The target was a penicillin-binding C-terminal domain-containing protein from Neisseriaceae.

Target sequence: MNREIVRKEDRRARLHKHFRGSLSQGKSKPQQINLRAGKHYPFFADCSRQCNNINLTLLRDGRTLIADTDPHASPMFGWYARQSGQYTLTLTMPNCIDRVCDYSIQVFEGSQKIL

Starting minibinder sequence: SKEELEEEKDDFKKYIIKILKVLLAKYADKLQESDDPEKVLKEFKEDYYNEIIIPIIEFIKKIN

Computed backbone of the complex, before any changes:
């Protein structure tokens, strides 16, 4: 699904990183990701039916670069990397009806701005 | 099964929302860069029809 959406706009885009996990209500998970200067990165996160809201935030050196905190289960944004190196990607799960809810994050790398 | 149908509907809804966000980002950029906003709107309407409306019609046919 996300790959098809991205590749329709940028045929040379590839999956760069895929994170999977589970969180309970009110919890957050930070993860590290390396980006290359001069590339465009579309970010997609998804969670299960029992989760109706997740937030996705990209940080570097303790500063928020871009976020999607709208109240929905599929945050998405694009980032053009001006600096190569390590970034922090944080997923927050404000709501989860079950004991835990599954999430996935897919990050693509390409040459065209998509988001 | 009823459960499988509900999952398929949820997946389709997510797909449509993602396509819409991509289209909106694309045409916001085009509108900002264009000297002819009426042409940009016409292009957006065509993409919206092809990428949103047609898939919805096809999905409705599929689940009937």
């Amino acid at each position: 699904m996300n790959r098809e959406i991205v590749r329709k706009e940028d045929r040379r885009a590839r999956l760069h990183k895929h994170f999977r996990g589970s969180l309970s209500q009110g919890k957050s998970k930070p993860q590290q990701i390396n980006l290359r200067a001069g590339k465009h990165y579309p970010f997609f996160a998804d969670c299960s039916r029992q989760c109706n809201n997740i937030n996705l935030t990209l940080l570097r050196d303790g500063r928020t670069l871009i976020a999607d905190t709208d109240p929905h289960a599929s945050p998405m944004f694009g980032w053009y990397a001006r600096q190569s190196g390590q970034y922090t990607l944080t997923l927050t799960m404000p709501n989860c009806i079950d004991r835990v809810c599954d999430y996935s994050i897919q990050v693509f790398e390409g040459s065209q701005k998509i988001l | 099964s009823k459960e499988e149908l509900e999952e398929e509907k949820d997946d389709f809804k997510k797909y449509i929302i993602k396509i819409l966000k991509v289209l909106l980002a694309k045409y916001a950029d085009k509108l900002q860069e264009s000297d002819d906003p009426e042409k940009v709107l016409k292009e957006f309407k065509e993409d919206y029809y092809n990428e949103i409306i047609i898939p919805i019609i096809e999905f409705i046919k599929k689940i009937n």

All structures and binding effects were computed predictions, and none was measured experimentally.

In round 1, p.Ile19Ser/p.Val22Phe was predicted to impair binding severely relative to the starting design, the initial reference. On the binder's first helix, Ile19 and Val22 had both rested against target Ile5, with Val22 also reaching target Glu9 and Ile114. The variant could not be placed reliably, and the two effects could not be separated.

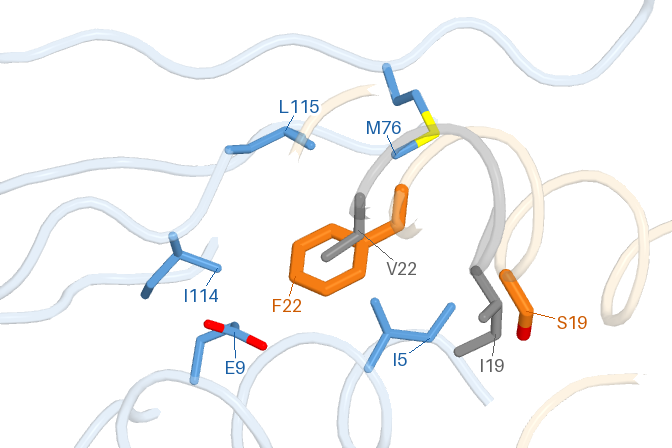
Binder p.Ile19Ser/p.Val22Phe near target Ile5, Glu9 and Ile114, with old side chains gray, new ones orange and target residues blue. Dashes in these pictures mark polar contacts in a single prediction; the text follows the consensus of the predictions, so the two can differ.

In round 2, p.Glu6Ala/p.Lys18Arg/p.Ile19Val underperformed in silico. Binder Arg18 kept the lysine's hydrogen bond to target Asn2 and salt bridge to target Asp46, but traded target Ile5 for Phe44. Binder Val19 still met target Ile5, and position 6 still only grazed target Arg49. These modest changes offered no clear explanation.

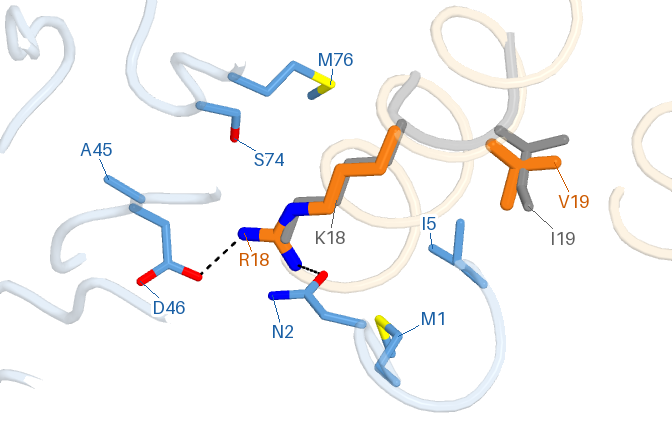
Binder p.Lys18Arg/p.Ile19Val near target Asn2, Ile5, Asp46 and Met76.

Tested alone in round 3, p.Val22Phe was expected to hurt binding. The ring kept the valine's partners and added target Leu115, which binder Ala25 no longer touched. The extra bulk may have displaced neighboring packing.

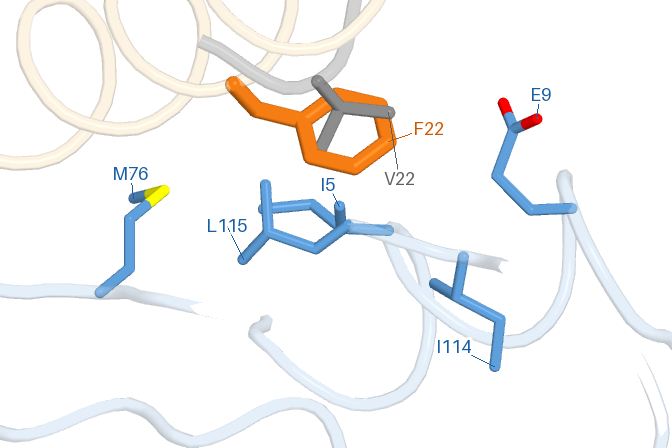
Binder p.Val22Phe near target Ile5, Glu9, Ile114 and Leu115.

The round 4 variant, p.Lys18Arg/p.Ile19Leu/p.Val22Gly, was far inferior by the score, with no dependable binding geometry. All three binder positions had contacted target Ile5. Glycine removes a packing side chain and tends to destabilize helices, making it a plausible but unisolated cause.

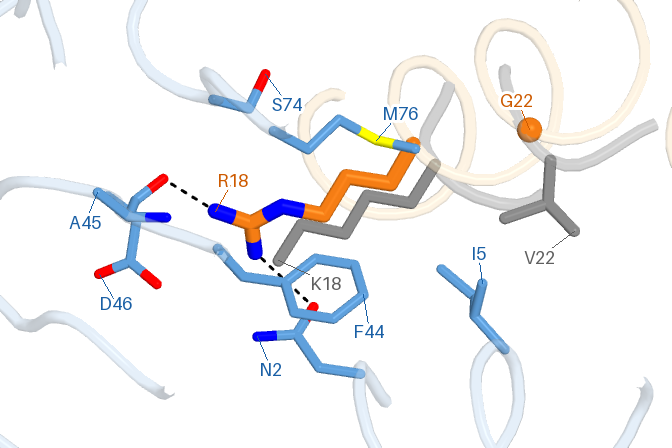
Binder p.Lys18Arg/p.Val22Gly near target Ile5, Asp46 and Met76.

In round 5, p.Val22Asp was predicted to bind much more weakly, and its position on the target was uncertain. A carboxylate was probably poorly suited to a site between the nonpolar target residues Ile5 and Ile114 and beside the target's acidic Glu9.

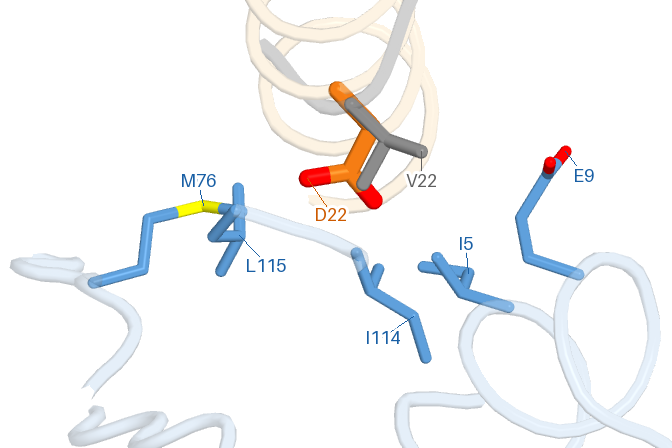
Binder p.Val22Asp, overlaid on the earlier design's pose, near target Ile5, Glu9 and Ile114.

In round 6, p.Glu6Gln/p.Val22Ile/p.Asp29Leu left predicted binding essentially unchanged. Binder Ile22 added contacts with target Met76 and Leu115, whereas Leu29 gave up the aspartate's salt bridge to target Lys113. Binder Gln6 remained marginal to target Arg49. The effects may have been small or may have cancelled.

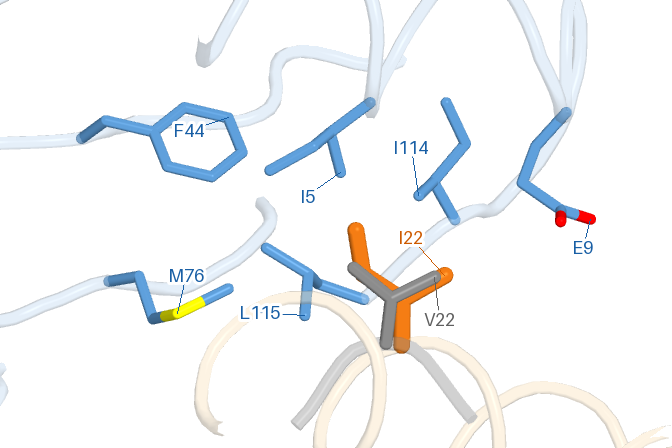
Binder p.Val22Ile near target Ile5, Met76, Ile114 and Leu115.

The round 7 mutation, p.Glu51Asp on the binder's second helix, was about neutral in silico. The shorter acid preserved the salt bridge to target Lys8, suggesting that either length could serve.

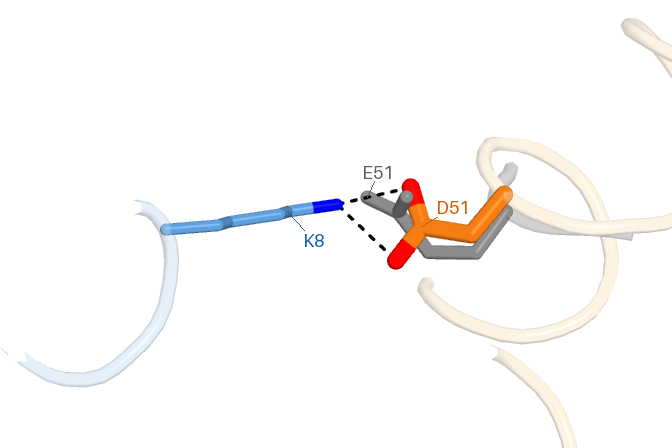
Binder p.Glu51Asp beside target Lys8.

In round 8, p.Glu6Leu/p.Ala25Ser was predicted to improve binding and became the reference. Binder Leu6 lay against target Arg49, which the glutamate had hardly reached, and binder Glu3 and Glu7 gained salt bridges to that arginine. Binder Ser25 retained the alanine's contact with target Leu115. The contacts pointed toward a better enclosed arginine, whose long side chain accepts both nonpolar packing and charge pairing, but neither mutation was tested alone.

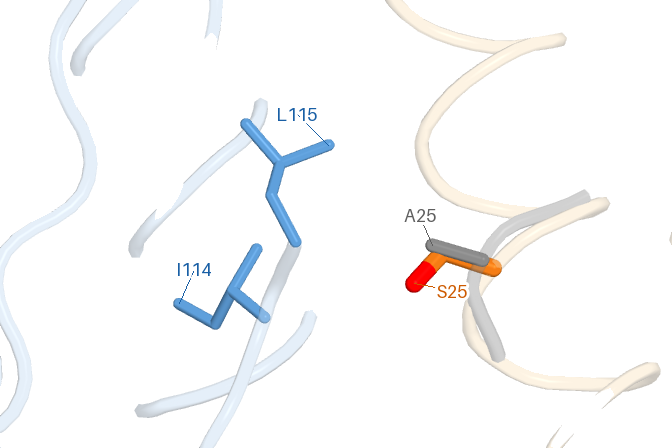
Binder p.Ala25Ser beside target Ile114 and Leu115.

In round 9, p.Glu7Asp/p.Tyr15Phe/p.Lys18Phe greatly underperformed the new reference in silico and gave no trustworthy complex. It shortened a binder acid paired with target Arg49, removed a hydroxyl from the ring touching target Ile5, and replaced the lysine paired with target Asp46 with a rigid ring. The responsible change could not be identified.

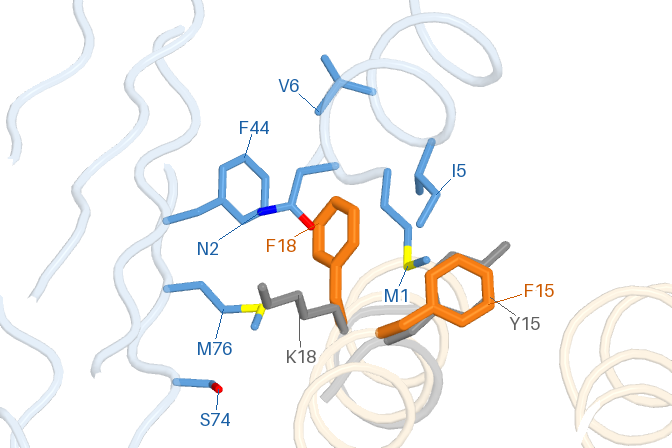
Binder p.Tyr15Phe/p.Lys18Phe near target Asn2, Ile5, Phe44 and Met76.

In round 10, p.Lys18Val was predicted to bind more tightly and was carried forward. Binder Val18 kept the packing against target Ile5, Phe44 and Met76 while giving up the polar bonds to target Asn2 and Asp46. Binder Lys14 now lay against target Asp46, and binder Lys21 lost its salt bridge to target Asp68. A compact nonpolar residue apparently suited this hydrophobic patch better than lysine, whose polar bonds may not have repaid the cost of partly burying a charge.

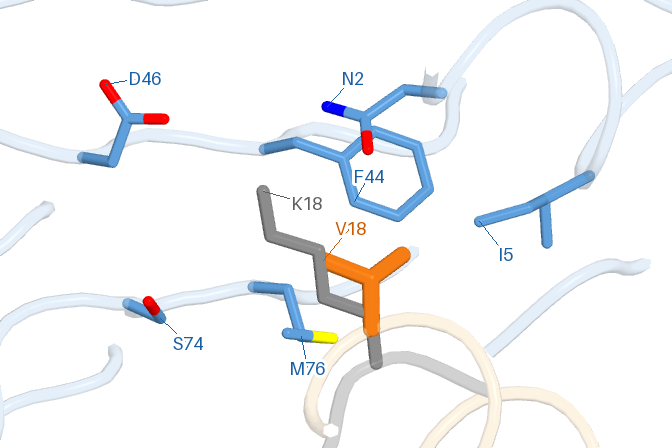
Binder p.Lys18Val near target Ile5, Phe44, Asp46 and Met76.

The round 11 pair, p.Glu3Asp/p.Tyr15Trp, was expected to hurt binding. Binder Asp3 lost the salt bridge to target Arg49, plausibly for lack of reach. Binder Trp15 only brushed target Met1 and Ile5, whereas the tyrosine had packed against the latter. Either loss could have contributed.

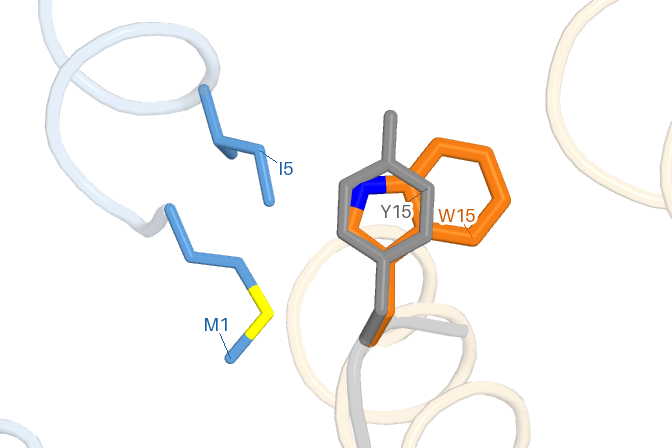
Binder p.Tyr15Trp beside target Met1 and Ile5.

In round 12, p.Val22Ile, now alone and alongside binder Val18, was inferior by the score. The isoleucine gained target Glu9 and Phe44 but lost target Ile5, while binder Lys26 and Glu51 lost packing against target Glu9 and Lys8, respectively. In this background, even one extra carbon appeared to disturb the fit.

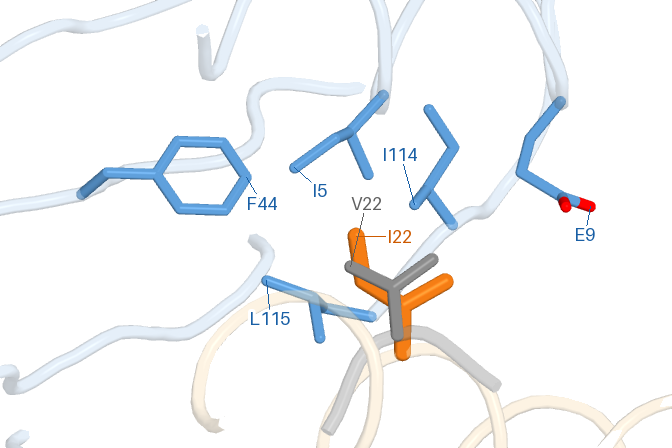
Binder p.Val22Ile near target Ile5, Glu9, Phe44 and Ile114.

In round 13, p.Tyr15Phe/p.Ile17Phe/p.Lys21Arg outperformed the reference in silico and replaced it. Binder Phe15 added target Met1 to its contact with Ile5. Binder Phe17 covered target His72, Ser74 and Met76, where the isoleucine had made only glancing contact. Binder Arg21 exchanged a hydrogen bond to target His72 for one to the backbone of target Met76 and restored the salt bridge to target Asp68, as a guanidinium group's multiple donors allow. The gain could not be assigned to any one mutation.

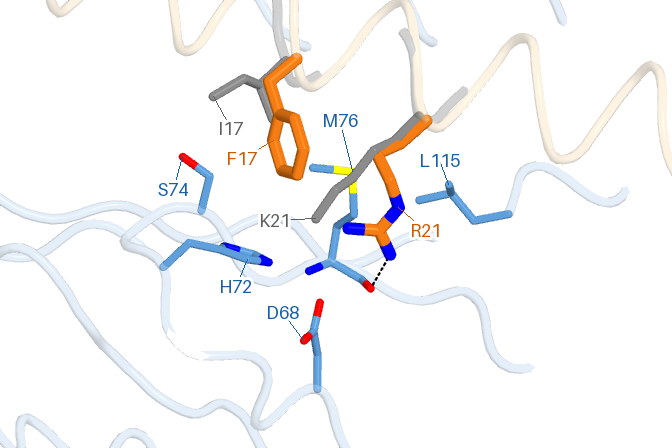
Binder p.Ile17Phe/p.Lys21Arg near target Asp68, His72, Ser74 and Met76.

In round 14, p.Phe17Ile/p.Val18Lys/p.Ser25Lys was predicted to impair binding markedly. Binder Ile17 made no persistent contact, and Lys18 recovered its polar bonds but lost target Phe44. Binder Lys25 brought a positive charge close to target Lys113. Repulsion there and the return of charge to the hydrophobic patch were both plausible causes.

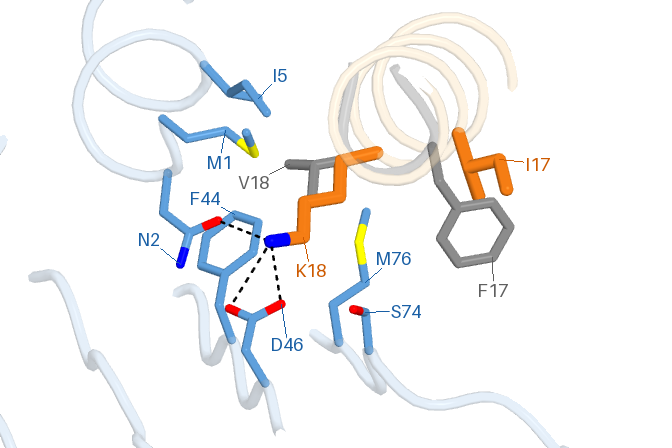
Binder p.Phe17Ile/p.Val18Lys near target Ile5, Phe44, Asp46 and Met76.

A much weaker interaction was predicted for p.Phe17His/p.Ser25Phe/p.Glu51Trp in round 15. Binder His17 only skimmed target Ser74 and Met76. Binder Phe25 spread across target Lys113, Ile114 and Leu115, but binder Asp29 lost its salt bridge to that lysine. Binder Trp51 could not pair with the charge of target Lys8, which turned to binder Asp47 and also lay near the like-charged binder Lys26. The added aromatic surface apparently did not offset these disruptions.

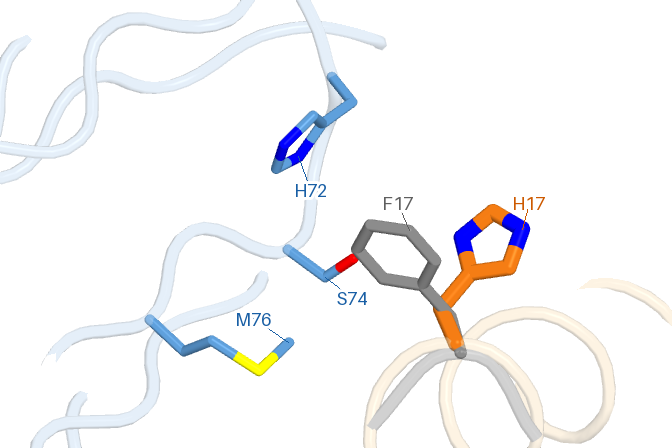
Binder p.Phe17His near target His72, Ser74 and Met76.

In round 16, p.Asp10Glu/p.Val22Asn was expected to hurt binding substantially, and no reliable arrangement emerged. Binder Asp10 had rested against target Arg49, and Val22 against target Ile5, Ile114 and Leu115. A polar amide in that nonpolar site was the likelier cause, consistent with round 5, although it was not isolated.

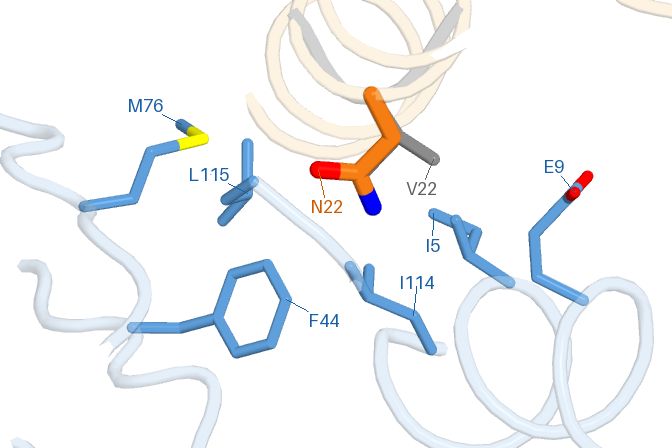
Binder p.Val22Asn, overlaid on the earlier design's pose, near target Ile5, Ile114 and Leu115.

In round 17, p.Asp11Glu/p.Phe17Ile performed about as well as the reference in silico. Binder position 11 lost a faint contact with target Met1, and Ile17 surrendered most of the ring's packing on target His72, Ser74 and Met76. Binder Phe17 thus seemed dispensable, suggesting that the large losses in rounds 14 and 15 arose mainly from the accompanying mutations.

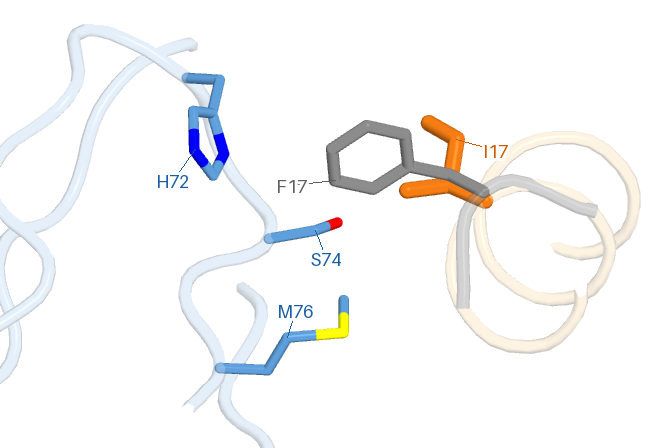
Binder p.Phe17Ile near target His72, Ser74 and Met76.

The round 18 variant, p.Ile19Leu/p.Arg21Glu/p.Glu51Asp, was predicted to bind far more weakly and lacked a well-defined placement. Since p.Glu51Asp had been neutral earlier, charge reversal at binder position 21, facing target Asp68, was a likely cause. Altered packing of binder Leu19 against target Ile5 could not be excluded.

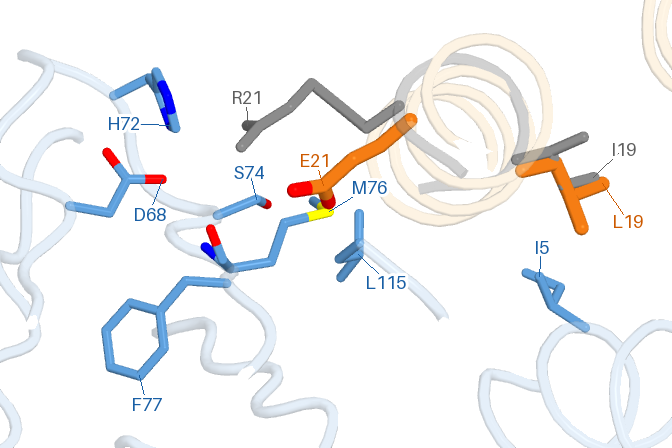
Binder p.Ile19Leu/p.Arg21Glu, overlaid on the earlier design's pose, near target Ile5, Asp68 and Met76.

In round 19, p.Leu6Glu/p.Val18Lys/p.Val22Tyr underperformed by a wide margin in silico. Binder Glu6 scarcely reached target Arg49, and binder Glu7 lost its salt bridge there, although Asp10 gained one. Binder Lys18 again lost target Phe44, while Tyr22 left target Ile114 and hydrogen-bonded to target Glu9. The new polar bonds apparently did not compensate for the lost nonpolar packing.

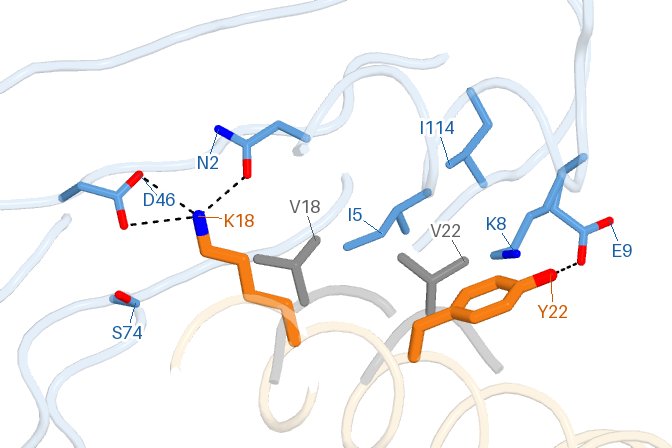
Binder p.Val18Lys/p.Val22Tyr near target Ile5, Glu9, Asp46 and Ile114.

The best design overall came from round 13 and carried p.Glu6Leu/p.Tyr15Phe/p.Ile17Phe/p.Lys18Val/p.Lys21Arg/p.Ala25Ser. It was predicted to bind far better than the starting design, with a confidently modelled interface.

Final sequence: SKEELLEEKDDFKKFIFVILRVLLSKYADKLQESDDPEKVLKEFKEDYYNEIIIPIIEFIKKIN

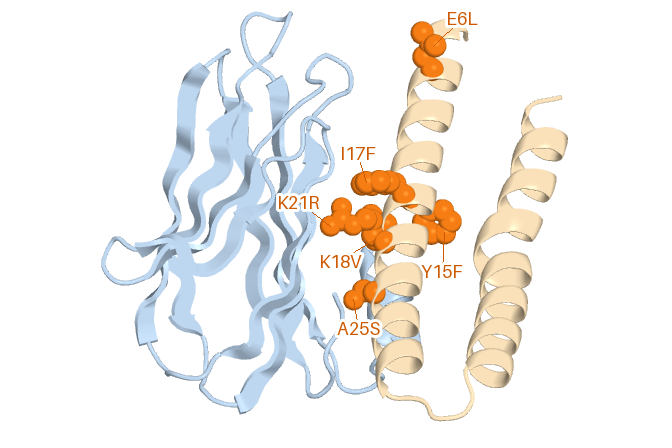
The final complex, with the target pale blue, the binder pale orange and side chains that differ from the start shown as orange spheres.

The predictions favored a helix presenting compact nonpolar side chains to target Ile5, Phe44, Met76, Ile114 and Leu115. Single mutations gave the firmest evidence: valine was preferred over lysine at binder position 18, and over phenylalanine, isoleucine and especially aspartate at position 22. Binder Phe15 and Ile19 completed the packing around target Ile5, whereas the ring at position 17 appeared optional.

Around this core, with less direct evidence, the predictions favored complementary charges: binder Glu3 and Glu7, assisted by Leu6 and Asp10 packing, at target Arg49; binder Arg21 at target Asp68; and either acid at binder position 51 for target Lys8. Binder Lys14 bonded to the backbone of target Cys47, and binder Lys26 and Asp29 paired with target Glu9 and Lys113, respectively. The features to avoid were bulk or polarity at binder position 22 and a long charged residue at 18, and, on evidence from combined mutations only, an acid at 21 and a large or positive side chain at 25.